The surface this binder covers on its target, a YopX family protein from Helicobacter, is built from strands, loops and a short helix. Isoleucines and phenylalanines form a hydrophobic patch there, accompanied by acidic and other polar side chains.

Target sequence: MKKNVIARGEMWHIQVMRKGRRIRFSTKLKANKENKEYILRNFEKLIEEYLNPPEFLNMQKNSFALFATDEIEMWSGYTDSTGKRIYENDLVEVNNEGIDISFVGVVKFCKDSKAFEVESNALADIFDFKCEVEVVGYKE

The starting design is a 63-residue minibinder: NMTVAYALRMMDFLVRLYEAQVRQVRAEVGDPAEAERQIAELAERLESRIDRVIEMYDEEQRQ

This is the structural model for those sequences.
Amino acid sequence: MKKNVIARGEMWHIQVMRKGRRIRFSTKLKANKENKEYILRNFEKLIEEYLNPPEFLNMQKNSFALFATDEIEMWSGYTDSTGKRIYENDLVEVNNEGIDISFVGVVKFCKDSKAFEVESNALADIFDFKCEVEVVGYKE
Amino acid sequence: NMTVAYALRMMDFLVRLYEAQVRQVRAEVGDPAEAERQIAELAERLESRIDRVIEMYDEEQRQ
Repeated sequence: MKKNVIARGEMWHIQVMRKGRRIRFSTKLKANKENKEYILRNFEKLIEEYLNPPEFLNMQKNSFALFATDEIEMWSGYTDSTGKRIYENDLVEVNNEGIDISFVGVVKFCKDSKAFEVESNALADIFDFKCEVEVVGYKE
Repeated sequence: NMTVAYALRMMDFLVRLYEAQVRQVRAEVGDPAEAERQIAELAERLESRIDRVIEMYDEEQRQ
């Protein structure tokens, strides 16, 4: 599995895929080269510690809410044309040559419709209309 | 087979896409003249796309 270490603001973040979720969390380490090397050497350990925190940290779970940059992004239930799962906050390219459609947008979950949408259109409709969808990035 | 209901859903999808793109142009394009030009292009594309949906429907009815 790729070791995905991303600079977000002044800190390194780790991104992993686990059980239908894309999880990005702050390592709390400044985004410099030495810290990146440390993170890469300890990649699985840091992920395990985040997913299975010590008992005293579980008792202080309000303190974990202070990591505003931590994100858990849900799988939409759909797969793109290359076989990649489409997650919340993915940037997708949508094409349908028959009706002259080509646009890029961010996948968002809309609470009102209870559906994943791109540019105010449900992913379910996009796929039902035989559009081709490709993940081309994600919102940072 | 493409039903009338399906074709209407496709047209609704195209209108929603157009509206979202217009909102984006108005939010991001500072020059009013350039924004107006881009919106006019979006409107022309919407018309063309709706025409294509109608043609797809008509073609399927001939089969």

All structures and effects on binding described here are computed, and none is measured. The binder's first helix lays Met10, Phe13, Leu14 and Leu17 on the patch, while its second helix runs past target Ile99 and Asp100. Each variant adds a mutation to the incumbent, the best design so far, and is compared with it.

Q: What happens when binder tyrosine 6 is changed to phenylalanine?

A: The mutation is predicted to be harmless but no gain, so the incumbent stays. Tyr6, on the first helix, touches target Phe129 and hydrogen-bonds to the backbone of Asp128. Phenylalanine loses the bond but rests against both residues, suggesting that the hydroxyl is dispensable.

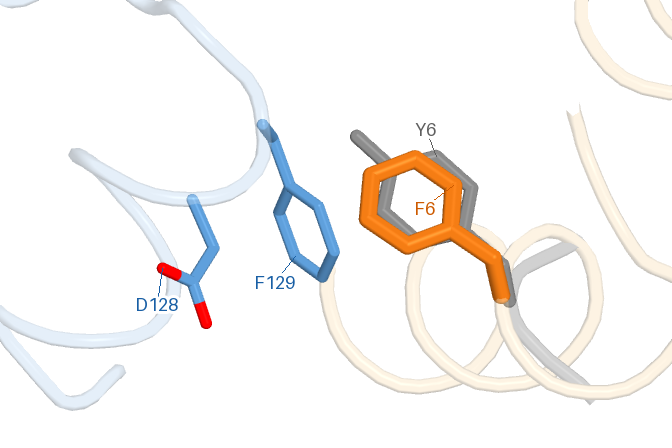
Tyrosine 6 to phenylalanine beside target Asp128 and Phe129, with the old side chain gray, the new one orange and target residues blue. Throughout, dashed lines are the polar contacts of just the one model drawn; some don't hold up in repeat predictions, and the text doesn't count them.

Q: What about the reverse swap nearby, phenylalanine 13 to tyrosine?

A: The calculation strongly disfavors it. Phe13 sits among target Ile101, Asn121, Ile126 and Phe129, and the tyrosine variant cannot be placed reliably on the target. Burying a hydroxyl in these mostly nonpolar surroundings is probably costly.

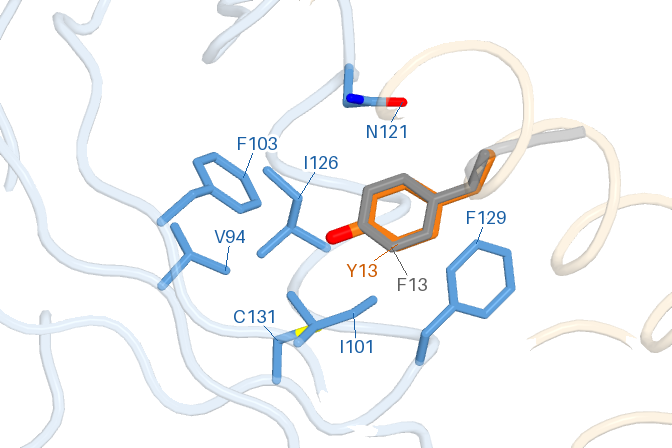
Phenylalanine 13 to tyrosine, with target residues including Ile101, Phe103, Ile126 and Phe129.

Q: On the second helix, how does arginine 52 to lysine fare?

A: It is neither favored nor disfavored, and arginine stays. Both side chains lie against target Ile99 and Asp100, but only arginine hydrogen-bonds to the backbone of Glu97. That bond appears to contribute little.

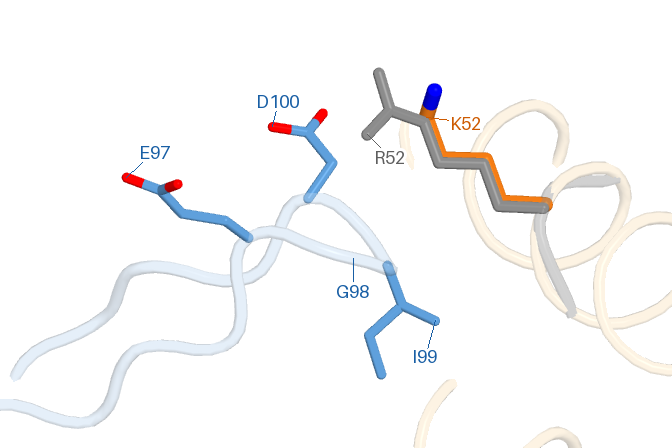
Arginine 52 to lysine beside target Glu97, Gly98, Ile99 and Asp100.

Q: And arginine 52 to leucine?

A: This mutation is predicted to be helpful, and the variant becomes the incumbent. Leucine gives up target Glu97 and Asp100 and keeps Ile99, which binder Met56 no longer touches. A branched hydrocarbon may simply be a better neighbor for isoleucine than a charged side chain is.

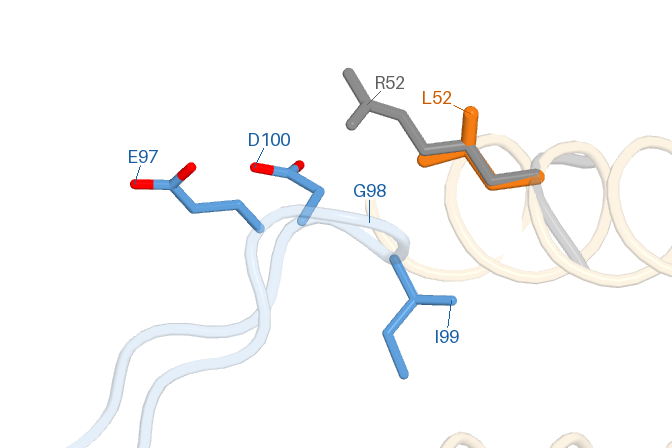
Arginine 52 to leucine along the target stretch from Glu97 to Asp100.

Q: What does alanine 20 to tryptophan do on the first helix?

A: It is predicted to be very harmful. Ala20 touches target Glu119. Tryptophan reaches Ser120 as well, and binder Val53 comes against target Ile99. The added contacts do not explain the result, though a large ring may be awkward to fit against this polar loop.

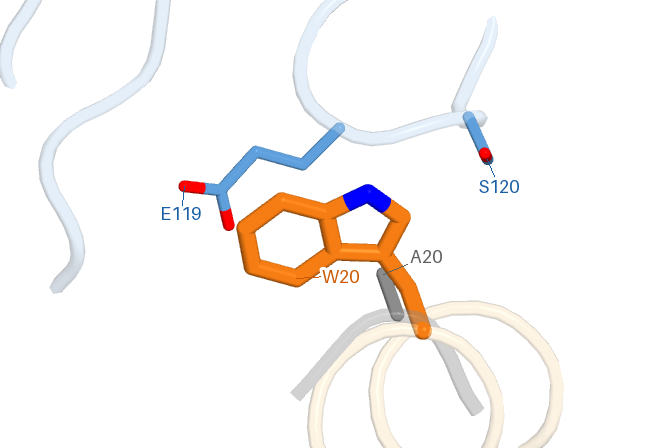
Alanine 20 to tryptophan next to target Glu119 and Ser120.

Q: A turn back along that helix, what comes of leucine 17 to histidine?

A: The calculation favors it, and His17 joins Leu52 in the incumbent. Just before this change, Leu17 touches only target Phe103. Histidine meets Ile101, Phe103 and Glu119 and hydrogen-bonds to the glutamate, so its polar ring seems suited to the border of the hydrophobic patch. Elsewhere, binder Phe13 gains target Ile99 and Phe103, binder Tyr6 settles against Asp128, and binder Arg23 loses its hydrogen bond to Ser120.

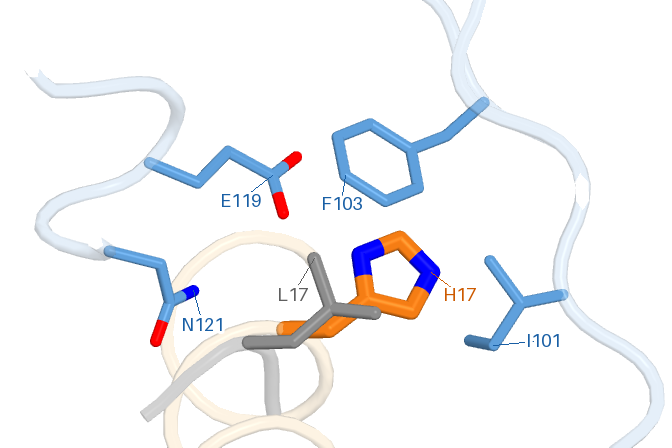
Leucine 17 to histidine among target Ile101, Phe103, Glu119 and Asn121.

Q: How does leucine 52 to phenylalanine compare with the incumbent?

A: It is strongly disfavored by the calculation. The ring keeps leucine's contact with target Ile99 and adds Asp100. Hydrophobicity alone is apparently not enough here, and a rigid ring may be too bulky for the space.

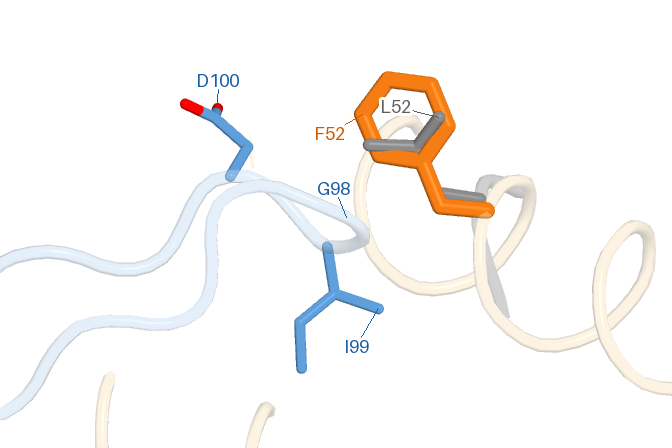
Leucine 52 to phenylalanine beside target Gly98, Ile99 and Asp100.

Q: What follows from changing arginine 49 to glutamate, also on the second helix?

A: The predicted effect is very harmful. In the incumbent, Arg49 lies along target Asp100 and Ile101, forming a salt bridge with the aspartate and a hydrogen bond to its backbone. With glutamate, no dependable model of the complex emerges, plausibly because like charges would now face each other.

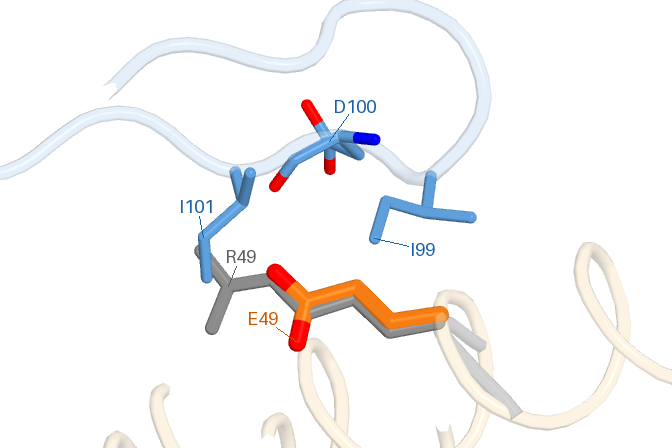
Arginine 49 to glutamate, with target Ile99, Asp100 and Ile101.

Q: What if the mutation is arginine 49 to lysine?

A: The calculation heavily disfavors this too. Lysine still touches target Asp100 and bonds to its backbone, but the salt bridge and the Ile101 contact are gone. Arginine's longer reach and broad guanidinium group seem to supply something that positive charge alone does not.

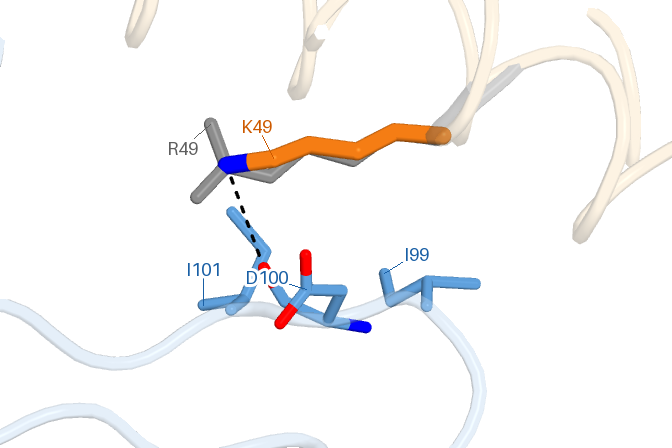
Arginine 49 to lysine near target Ile99, Asp100 and Ile101.

Q: Back on the first helix, what is the effect of aspartate 12 to glycine?

A: It is predicted to be very helpful, and Gly12 is carried forward with His17 and Leu52. Either residue only grazes target Asn121, so the contacts offer no explanation. Removing a negative charge near an acidic target might outweigh glycine's usual cost to a helix.

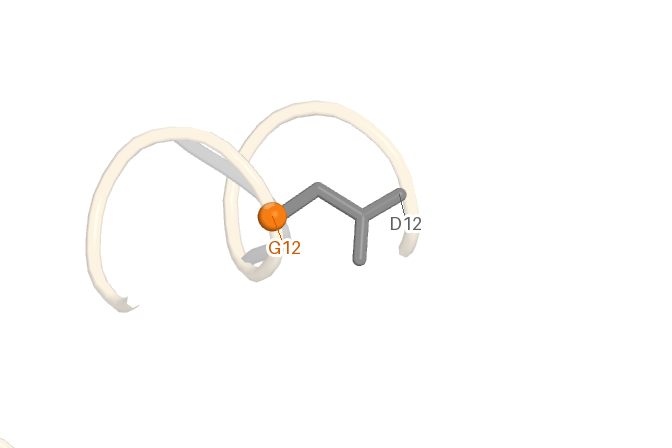
Aspartate 12 to glycine, with no target residue close enough to be drawn.

Q: In this new incumbent, how does arginine 49 to histidine do?

A: The variant is strongly disfavored by the calculation. Histidine stays against target Asp100 and Ile101 but makes neither the backbone hydrogen bond nor the salt bridge, probably because it is shorter and mostly uncharged. A salt bridge from binder Arg45 to Asp100 also disappears.

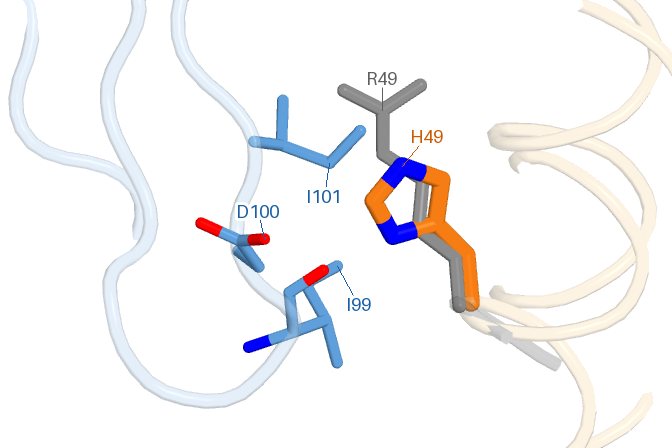
Arginine 49 to histidine alongside target Ile99, Asp100 and Ile101.

Q: What does leucine 14 to valine do?

A: It is predicted to be harmful. Leu14 reaches from the first helix to target Ile101, whereas the shorter valine only brushes Ile99 and Ile101. New contacts from binder Val53 to target Ile99 and from binder Met56 to target Gly98 apparently fail to compensate. Valine's weaker preference for helices may also matter.

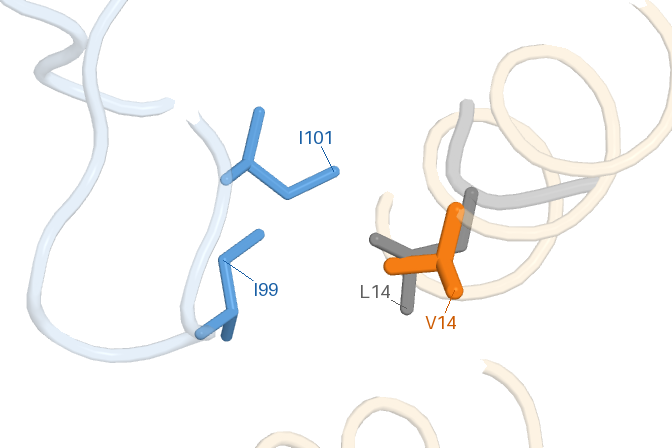
Leucine 14 to valine near target Ile99 and Ile101.

Q: What about leucine 52 to tyrosine?

A: The calculation disfavors it by a wide margin. Tyrosine retains the contact with target Ile99 and extends to Gly98. Together with the phenylalanine variant, this suggests that the position accommodates leucine or a flexible chain much more readily than an aromatic ring.

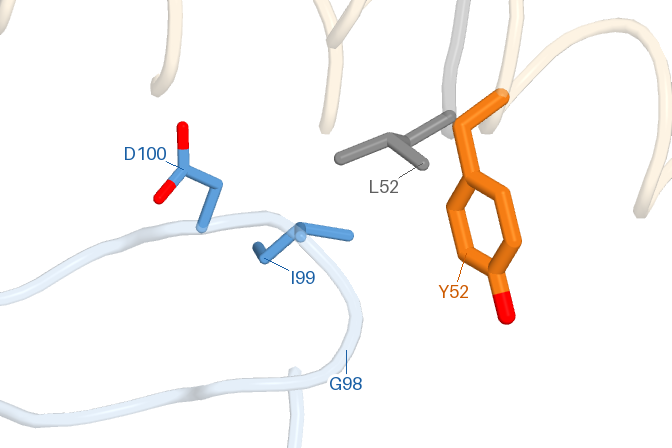
Leucine 52 to tyrosine beside target Gly98 and Ile99.

Q: With Gly12 now in the binder, how does arginine 49 to lysine fare?

A: Once more it is predicted to be very harmful. Lysine again keeps the backbone hydrogen bond to target Asp100 while losing the salt bridge and the Ile101 contact. The preference for arginine holds in both backgrounds.

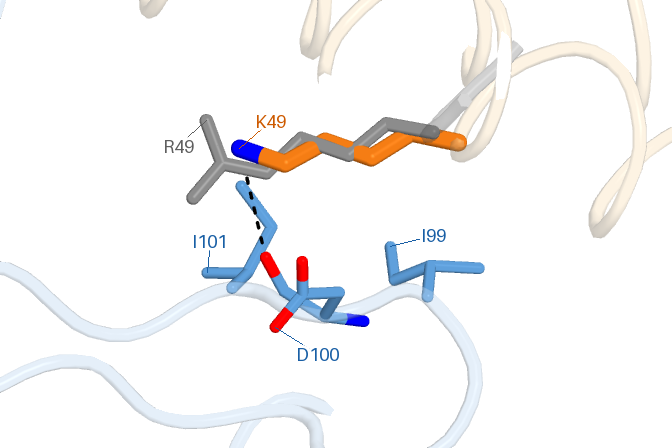
Arginine 49 to lysine in the Gly12 binder, with target Ile99, Asp100 and Ile101.

Q: What results from arginine 16 to glutamate on the first helix?

A: This mutation is sharply disfavored by the calculation. Arg16 leans on target Ser120 and Asn121 and hydrogen-bonds to the asparagine, while the variant's placement on the target is uncertain. Glutamate may forfeit that bond and be repelled by nearby target Glu119.

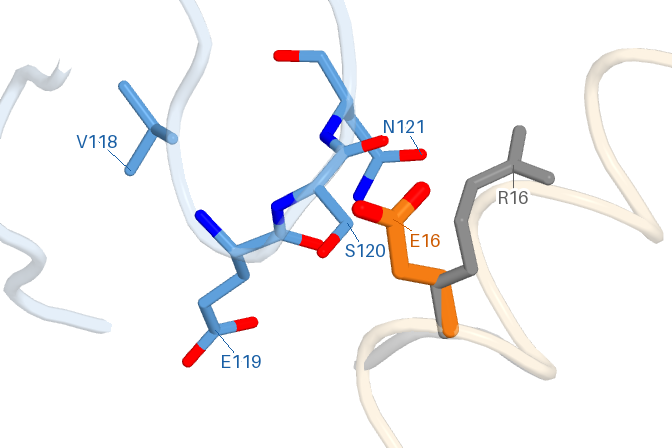
Arginine 16 to glutamate, laid onto the earlier design's pose, with target Val118, Glu119, Ser120 and Asn121.

Q: How does phenylalanine 13 to lysine turn out?

A: It is predicted to be highly harmful. In the incumbent, Phe13 nestles among target Ile99, Ile101, Phe103, Asn121, Phe129 and Cys131. The lysine variant yields no trustworthy bound arrangement, likely because it removes the ring and puts a charge into a largely hydrophobic pocket.

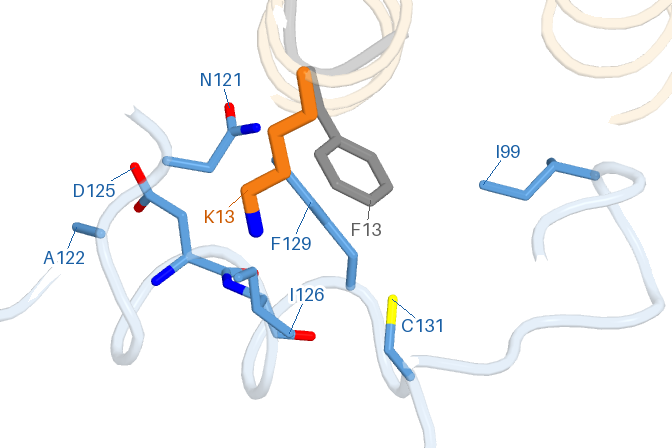
Phenylalanine 13 to lysine, laid onto the earlier design's pose, with target residues including Ile99, Asn121, Phe129 and Cys131.

The best design overall combines arginine 52 to leucine, leucine 17 to histidine and aspartate 12 to glycine. The calculation strongly favors it over the starting design, and its interface is predicted with confidence.

Final sequence: NMTVAYALRMMGFLVRHYEAQVRQVRAEVGDPAEAERQIAELAERLESRIDLVIEMYDEEQRQ

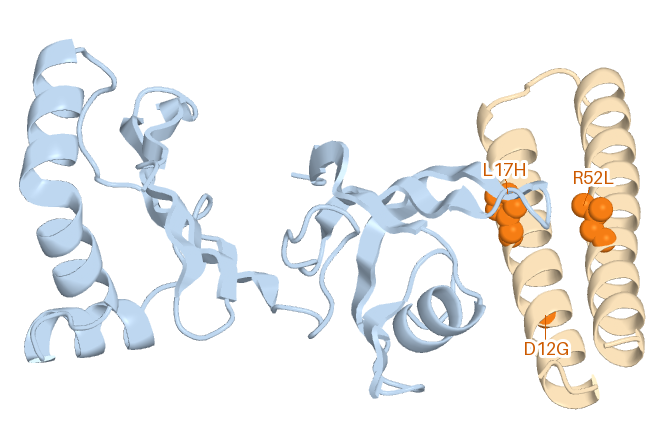
The whole final complex, with the target pale blue, the binder pale orange and the side chains that differ from the start as orange spheres.

Against this target, the predictions favor a hydrophobic center built on binder Phe13, with Met10, Leu14 and Leu52 helping to cover target Ile99, Ile101 and Phe129. Binder position 6 accepts either tyrosine or phenylalanine. At position 17, histidine is preferred to leucine, apparently because it can both touch the patch and bond to target Glu119.

Around that center, the favored design offers arginines to the target's acidic and polar groups. Binder Arg49 engages both the side chain and backbone of Asp100, and binder Arg16 bonds to Asn121. Binder Arg9 pairs with Asp125 and Asp128, and binder Arg45 with Asp100, though no variant changes either arginine. Glycine is much preferred to aspartate at binder position 12, for reasons that remain uncertain.

In the binder, the predictions advise against tyrosine or lysine at 13, valine at 14, glutamate at 16, tryptophan at 20, phenylalanine or tyrosine at 52, and glutamate, histidine or even lysine in place of Arg49.